Target, a lysozyme from Alphaproteobacteria (possibly a single domain of it): MTQNGFWHQHSLINLKKIKNRIKKNEGYINTPYYDQLGYRTIGYGHLIKKNEDFLEKKKYSEKYLGEIFENDFNKTIYDFKKNYANKGFKKNVQEVLIEMIFQLGINKTTKFKKFNKYLIEKKPHLAAMEMLNSLWYLQTPKRVELLINILLNHKNDKRKK

Starting design, a 63-residue minibinder: MEEEEEFEELRKLLYELFKLDPDFEDEADEIIKRFSGLNPDNRKRFLKILRRHVKEQEEEEEN

Predicted structure:
């Protein structure tokens, strides 16, 4: 099963691992705040929508904000499956796409045309260059660098050196 | 001449990453072409990423 490679393409995505990494990268804040780009945010990186009624300075429970994160993550997985599940991507590419969709949303992710093309063509180093040459990189360089490392590193152990 | 030195390093890193992959040549040519279009900061960042990838590949030795 894994003799020919690492996470061979039938391998199941470890969604719990991805979820935990997203939570760690987003951090947790229990009251509304404005992120680095000026967007109202709460919880585990949840962008507050116009139809959501969050009060300034009110502290919300981790149970409630955790449920919002679960909904955001479930939407991310739904969008990933709808747009990418049948493309034959390796596990590490799927992880990058899931986290990218969570951060940017499906619309921005699919509009990243050269990046998507290079992933389909199995050219991850060219896809990584598109990630570097992006507004996304300028806005969140450490997060994009983490994802580039995942994209280019087939052994996705506990490893970041 | 700093850009020329960066291209020399790029070629060395690509060789190390892909020397066992017979399908590599076309991708390497495209990588080199695209690298020339990166701004100076992104060229340095890409080289740093490749250095790390080469180091990790060397540490993987065999399984």
């Amino acid at each position: 099963m894994t003799q020919n490679g690492f996470w061979h393409q039938h391998s199941l995505i470890n969604l719990k691992k991805i979820k935990n990494r997203i939570k760690k990268n987003e951090g947790y804040i229990n009251t509304p705040y404005y992120d680095q780009l000026g967007y109202r945010t709460i919880g585990y990186g949840h962008l507050i929508k116009k139809n959501e009624d969050f009060l300034e300075k009110k502290k919300y429970s981790e149970k409630y904000l955790g449920e919002i994160f679960e909904n955001d993550f479930n939407k991310t997985i739904y969008d990933f499956k709808k747009n990418y599940a049948n493309k034959g991507f390796k596990k590490n590419v799927q992880e990058v796409l899931i986290e990218m969709i969570f951060q940017l949303g499906i619309n921005k992710t699919t509009k990243f045309k050269k990046f998507n093309k290079y992933l389909i063509e199995k050219k991850p180093h060219l896809a990584a260059m598109e990630m570097l040459n992006s507004l996304w990189y300028l806005q969140t360089p450490k997060r994009v660098e983490l994802l580039i490392n995942i994209l280019l590193n087939h052994k996705n152990d506990k490893r970041k050196k | 001449m700093e850009e020329e030195e960066e291209f020399e390093e790029l070629r060395k890193l690509l060789y190390e990453l892909f020397k066992l992959d017979p399908d590599f040549e076309d991708e390497a040519d495209e990588i080199i072409k695209r690298f020339s279009g990166l701004n100076p900061d992104n060229r340095k960042r890409f080289l740093k990423i490749l250095r790390r990838h080469v180091k990790e590949q060397e540490e993987e030795e065999e399984n």

The site is mostly helical. The target's His125, Leu126, Met129 and Leu132 form a largely nonpolar strip, with Ile148 and Leu152 alongside and Lys123, Tyr137, Glu145 and Asn149 around it. The binder meets this surface mainly with its second and third helices.

Nothing here comes from measurement: every structure and every effect on binding is predicted. Each round makes substitutions in the baseline, the best design so far, and is judged against it.

## Round 1: Phe18Tyr and Glu30Arg

Q: Imagine a binder that differs from the baseline only by Phe18Tyr and Glu30Arg. How would its affinity compare?

A: Predicted affinity is far lower. In the baseline, Phe18 rests against the target's His125, while Glu30 forms a salt bridge with target Lys123, hydrogen-bonds to Tyr118 and touches Leu126. Arginine would put a positive charge beside that lysine, a plausible cause, but the variant cannot be placed reliably on the target.

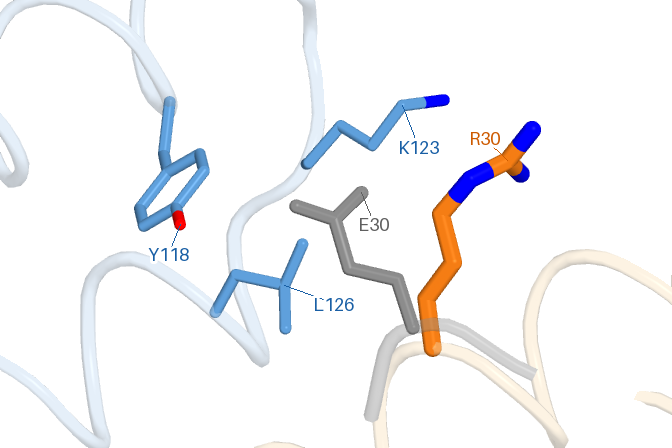
Glu30Arg, with the old side chain in gray, the new one in orange, and target Tyr118, Lys123 and Leu126 in blue. Dashes in these pictures mark polar contacts in a single prediction; the text goes by what most predictions agree on, which may be fewer bonds.

## Round 2: Phe46Arg and Glu59Asp

Q: If you tried Phe46Arg and Glu59Asp, what would you anticipate?

A: A steep decline in predicted binding, with no dependable model of the complex. Phe46, on helix 3, lies against the target's Met129 and Leu132, whereas Glu59 has no lasting contact. The likelier problem is replacing an aromatic ring with a charge on a greasy surface.

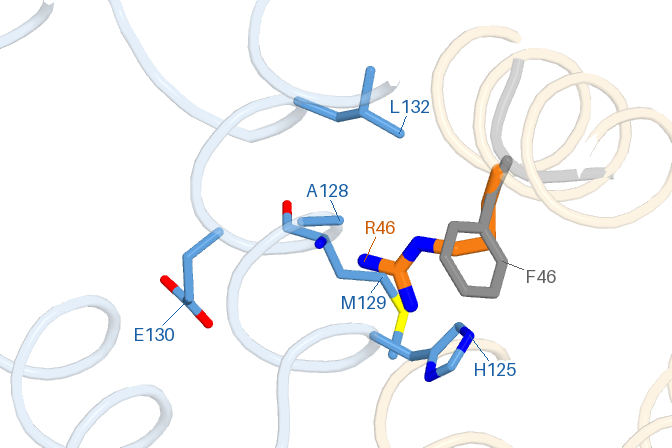
Phe46Arg, laid onto the earlier design's pose, with target His125, Ala128, Met129, Glu130 and Leu132.

## Round 3: Asp23Glu and Arg34Thr

Q: Is binding diminished in the variant with Asp23Glu and Arg34Thr?

A: No, it is predicted to be enhanced, and both substitutions join the baseline. Arg34, on helix 2, pairs with the target's Glu130 but also sits near its positively charged Lys114. Threonine gives up both interactions and keeps contact with target Leu126 and Met129, so relief from repulsion may outweigh the lost salt bridge. Position 23 has no stable partner before or after.

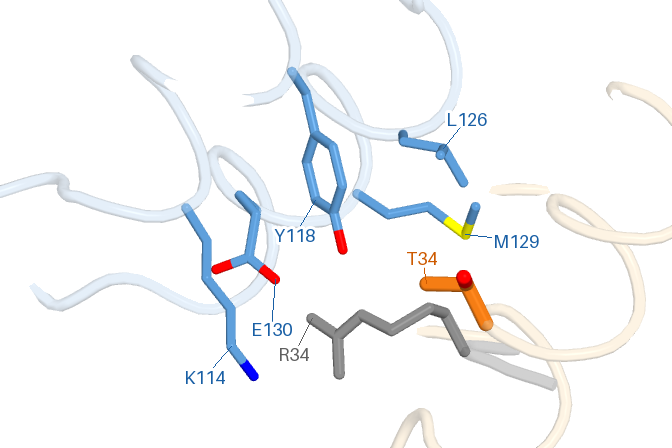
Arg34Thr with target Lys114, Tyr118, Leu126, Met129 and Glu130.

## Round 4: Asp41Tyr and Arg52Lys

Q: What do Asp41Tyr and Arg52Lys do to binding?

A: They enhance predicted binding, and both carry forward. Tyr41 reaches the target's Tyr137, which aspartate does not, while Lys52 only grazes target Asn149, as arginine does. Elsewhere on helix 3, Arg45 leaves the target's Leu132 and Tyr137 for a salt bridge with Glu145. Binder Ile49 also meets that glutamate, and binder His53 hydrogen-bonds to target Asn149. Both the aromatic contact and this rearrangement may contribute.

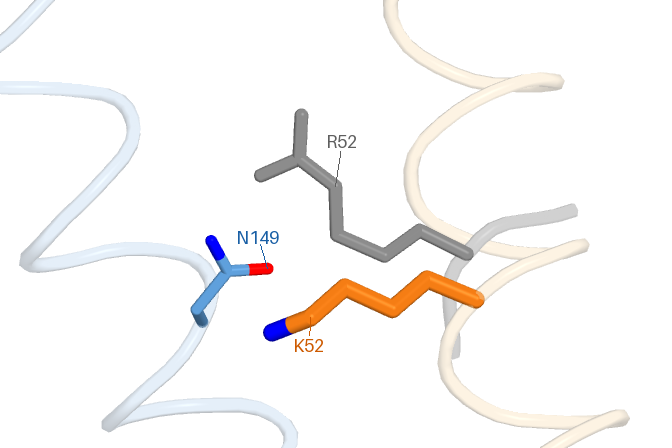
Arg52Lys with target Asn149.

## Round 5: Asn42Met and Arg45Trp

Q: Picture the baseline with Asn42Met and Arg45Trp. How would its affinity compare?

A: Computed affinity is much lower, and the binder's placement becomes uncertain. Methionine cannot replace Asn42's hydrogen bond to the backbone of target Leu132, and tryptophan cannot form Arg45's salt bridge with target Glu145. Either loss, or the added bulk, could be responsible.

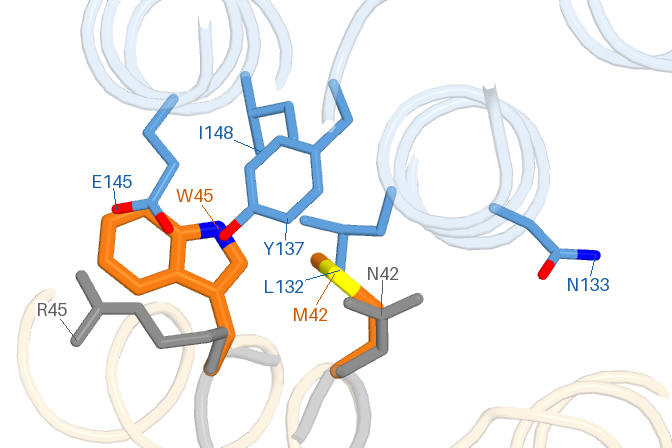
Asn42Met and Arg45Trp, laid onto the earlier design's pose, with target Leu132, Asn133, Tyr137, Glu145 and Ile148.

## Round 6: Ile31Leu and Tyr41Asp

Q: What outcome would you expect from Ile31Leu with Tyr41Asp?

A: A large predicted decline. Leu31 touches the target's His125, Leu126 and Met129 just as isoleucine does, but Asp41 loses hold of target Tyr137. The binder's Arg45 and Ile49 also leave target Glu145, and its Phe24 and Glu27 replace Phe18 at target His125. This undoes several of round 4's new contacts, suggesting that Tyr41 matters, although leucine's different shape may also count.

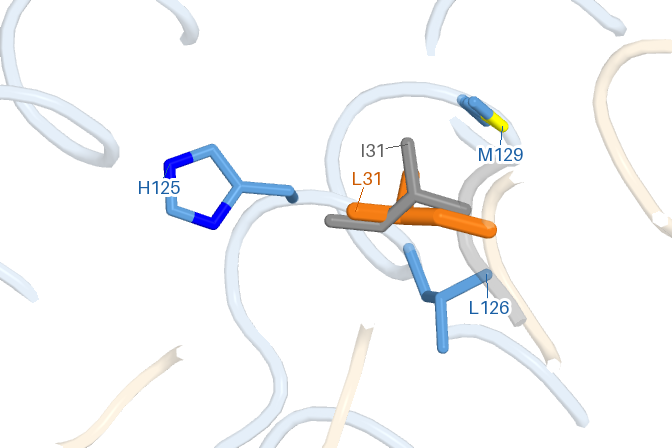
Ile31Leu with target His125, Leu126 and Met129.

## Round 7: Thr34Ala and Asn42Leu

Q: Do Thr34Ala and Asn42Leu diminish binding?

A: No, predicted binding is about the same, and the baseline stays. Ala34 keeps contact with target Met129 but loses Leu126. Leu42 trades the backbone hydrogen bond for broader packing against the target's Leu132, Asn133 and Tyr137, while binder Tyr41 comes away from Tyr137. The gains and losses may cancel.

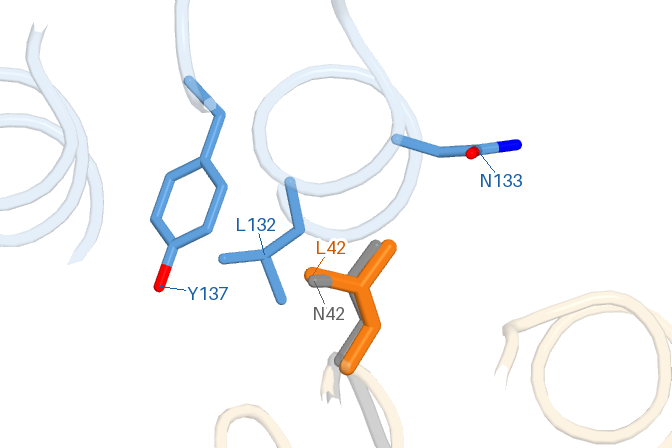
Asn42Leu with target Leu132, Asn133 and Tyr137.

## Round 8: Glu23Asp and Glu30Val

Q: How do Glu23Asp and Glu30Val affect binding?

A: They badly impair modelled binding. Val30 still lies against the target's Leu126, but the salt bridge to Lys123 disappears and the binder shifts position. Neither acid at position 23 holds a steady contact, so the lost charge at 30 is the likelier cause.

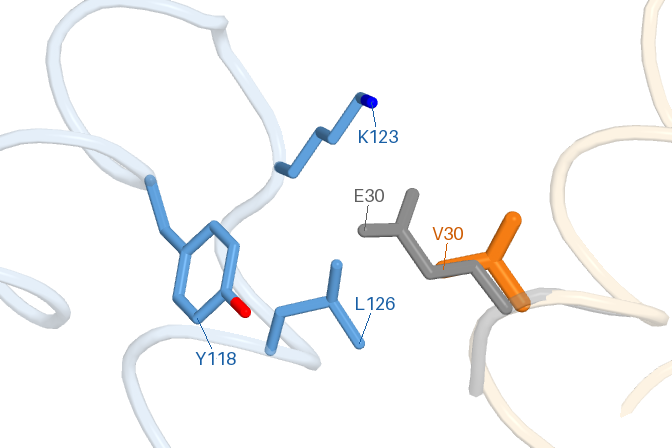
Glu30Val with target Tyr118, Lys123 and Leu126.

## Round 9: Glu23Tyr and Leu50Val

Q: Suppose the only changes are Glu23Tyr and Leu50Val. How would affinity compare with the baseline?

A: It is predicted to be lower. Tyr23 finds no lasting partner on the target. Leu50, on helix 3, brushes the target's His125 and Leu152, and the shorter valine brushes only His125. So small a change in contacts does not clearly explain the drop.

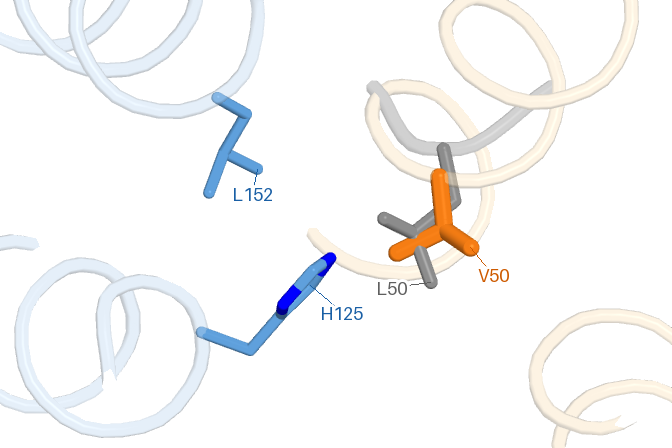
Leu50Val with target His125 and Leu152.

## Round 10: Glu27Arg and Glu30Leu

Q: If you made Glu27Arg and Glu30Leu together, what would you anticipate?

A: A sharp decline in predicted binding, with no trustworthy bound arrangement. In the baseline, both helix 2 glutamates meet the target's Lys123, Glu30 through a salt bridge. Removing both negative charges and adding a positive one probably makes this face a poor match for the lysine.

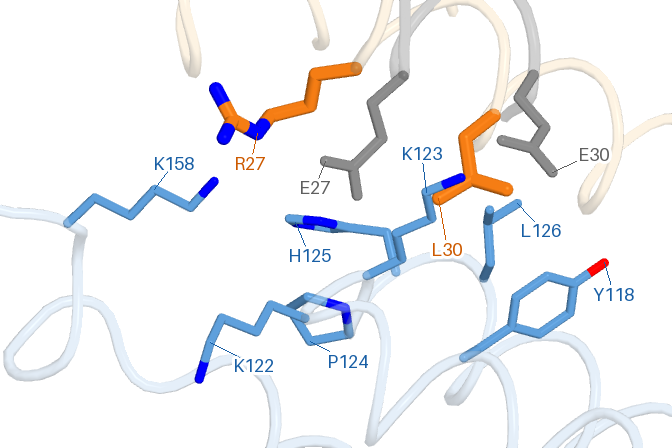
Glu27Arg and Glu30Leu, laid onto the earlier design's pose, with target residues including Tyr118, Lys122, Lys123 and Leu126.

## Round 11: Glu30Val and Gln57His

Q: Is binding diminished with Glu30Val and Gln57His?

A: Yes, predicted binding is greatly diminished, and the complex cannot be modelled reliably. Valine again removes the charge that pairs with target Lys123. Replacing Gln57, on helix 3, may also disturb its hydrogen bond to target His154. Every variant lacking Glu30 has fared far worse, though each carries a second substitution.

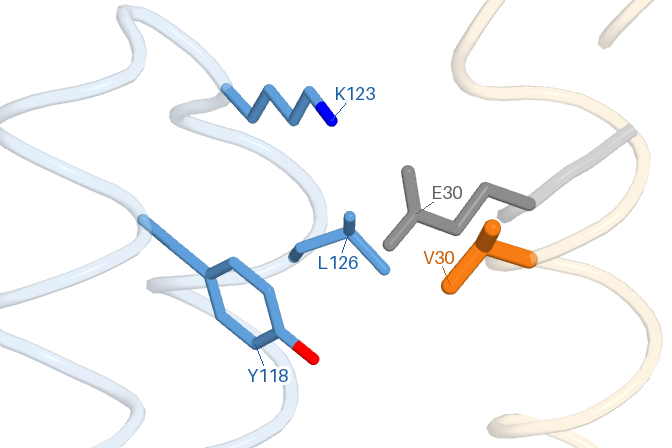
Glu30Val with target Tyr118, Lys123 and Leu126.

## Round 12: Glu27Met and Ile31Ala

Q: What effect do Glu27Met and Ile31Ala have on binding?

A: They are predicted to impair it. Met27 leaves the target's Lys123 and only skims Leu126. Ala31 keeps target Leu126 but no longer reaches His125 or Met129. Binder Glu30 gains bonds to target Lys117 and Tyr118 but approaches the like-charged Glu121, and binder Tyr41 loses target Tyr137. Thinner coverage of the nonpolar strip is a reasonable explanation.

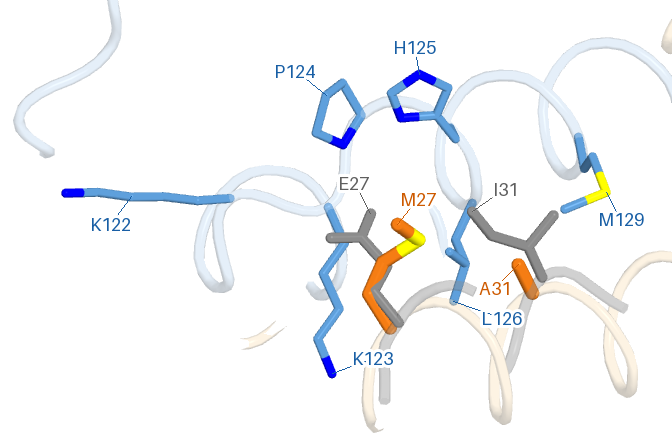
Ile31Ala and Glu27Met with target residues including Lys123, His125, Leu126 and Met129.

## Round 13: Glu27Gln and His53Gln

Q: Imagine the baseline with Glu27Gln and His53Gln. How would its affinity compare?

A: Predicted affinity is higher, and this becomes the baseline. Gln27 stays against the target's Lys123 and adds a hydrogen bond to the backbone of Lys122. Gln53 keeps contact with target Leu152 and swaps a hydrogen bond to Asn149 for one to the backbone of Asn153.

Elsewhere, binder Glu23 gains a salt bridge with target Lys90 and binder Phe24 settles against target Pro124 and His125, although binder Ile31 loses target Met129. Glutamine can both donate and accept hydrogen bonds, which may suit these target loops, but neither substitution can take sole credit.

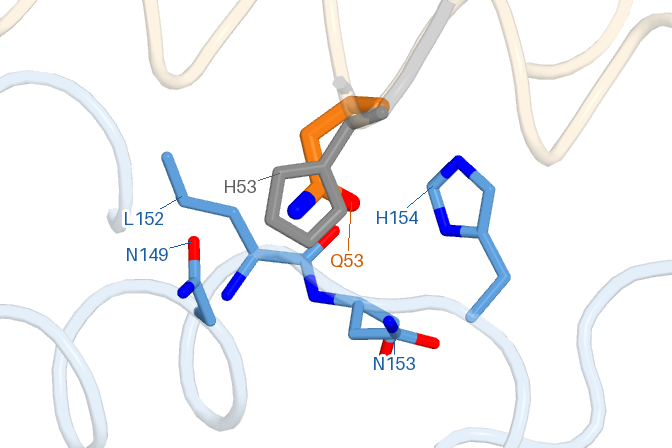
His53Gln with target Asn149, Leu152, Asn153 and His154.

## Round 14: Leu20Phe and Asp21Ile

Q: What would you expect from trying Leu20Phe and Asp21Ile?

A: Essentially no change in predicted binding, so neither is kept. Phe20, on helix 1, just reaches the target's Asn156, and Ile21, in the following loop, makes fuller contact with target His154. The binder's Leu17, Phe46 and Gln53 engage target His125 as Phe18 lets go. Extra contact at this rim appears to bring little.

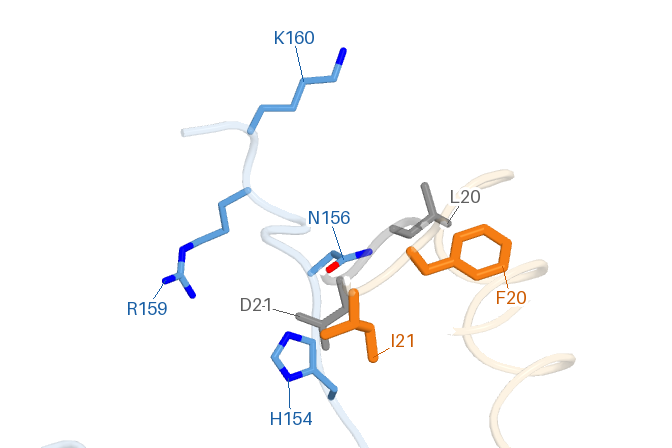
Asp21Ile and Leu20Phe with target His154, Asn156, Arg159 and Lys160.

## Round 15: Phe35Ile and Leu50Ile

Q: Is binding diminished by Phe35Ile and Leu50Ile?

A: Yes, the predicted loss is large. Ile35 sits more firmly on target Met129 than phenylalanine does, and Ile50 keeps leucine's light touch on target His125 and Leu152, so the local contacts do not explain it. Despite some gains elsewhere, the binder's Glu23 loses its salt bridge to target Lys90, Phe24 leaves target His125, and Glu30 loses its packing against target Lys123. The isoleucines may alter how the binder's own helices fit together.

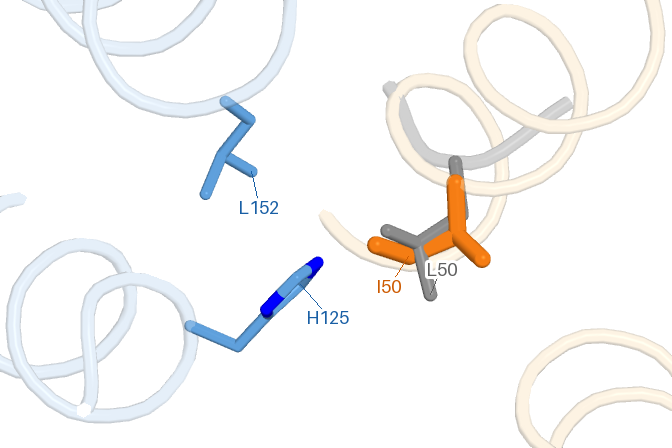
Leu50Ile with target His125 and Leu152.

## Round 16: Asp21Asn and Asn42Leu

Q: What do Asp21Asn and Asn42Leu do to binding?

A: They leave computed binding roughly unchanged, and the baseline stands. Asn21 makes closer contact with target His154, and binder Gln53 adds a hydrogen bond to the backbone of target Asn149. As in round 7, Leu42 gives up a hydrogen bond and covers the target's Leu132, Asn133 and Tyr137, while binder Tyr41 loses Tyr137. It again looks like an even trade.

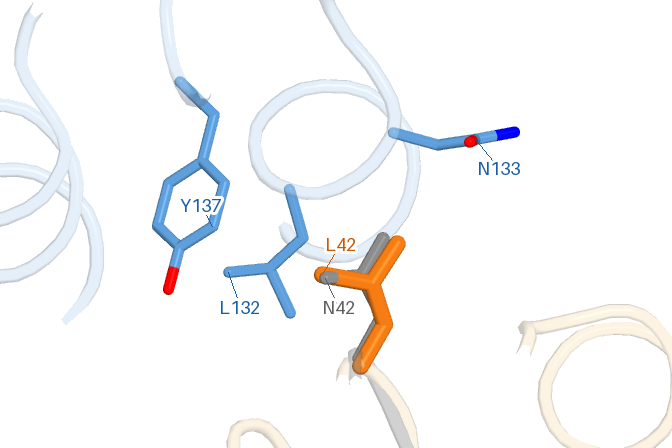
Asn42Leu with target Leu132, Asn133 and Tyr137.

## The resulting design

The best design comes from round 13 and is predicted to bind far better than the start, with a confidently modelled interface. It carries Asp23Glu, Glu27Gln, Arg34Thr, Asp41Tyr, Arg52Lys and His53Gln.

Its sequence: MEEEEEFEELRKLLYELFKLDPEFEDQADEIIKTFSGLNPYNRKRFLKILRKQVKEQEEEEEN

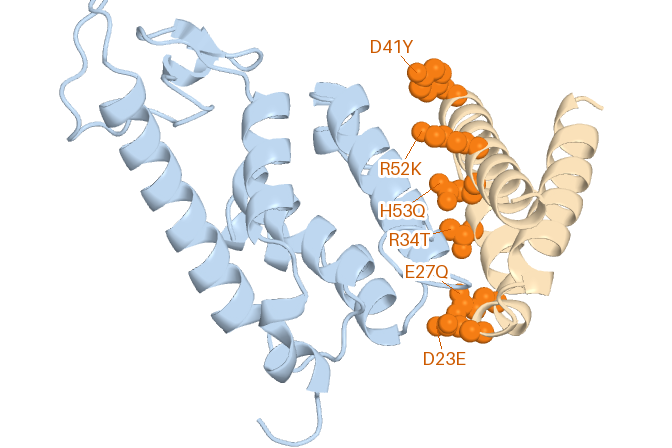
The whole final complex, with the target in pale blue, the binder in pale orange, and side chains that differ from the start as orange spheres.

## What this target wants

Because the substitutions come in pairs, lessons about single positions are inferences. At the center, the predictions favor nonpolar cover for the target's strip from His125 to Leu132, supplied by the binder's Phe18, Phe24, Ile31, Leu38 and Phe46, with a small, uncharged residue at 34. They also favor covering target Tyr137 with binder Tyr41, though leucine in place of the hydrogen-bonding Asn42 seems to do about as well.

Around that center, the predictions favor complementary charges. The best-supported pair is binder Glu30 with target Lys123, joined by binder Arg45 with target Glu145 and binder Glu23 with target Lys90. Glutamines at binder positions 27 and 53 offer hydrogen bonds to the backbone of the target's loops.

The changes to avoid are those seen in designs with weaker predicted binding: removing the acid at 30, putting arginine at 27 or 46, shrinking Ile31, returning Tyr41 to aspartate, or making 42 and 45 bulky and nonpolar together. The predictions also favor leaving the binder's Phe35 and Leu50 alone, however lightly they touch the target.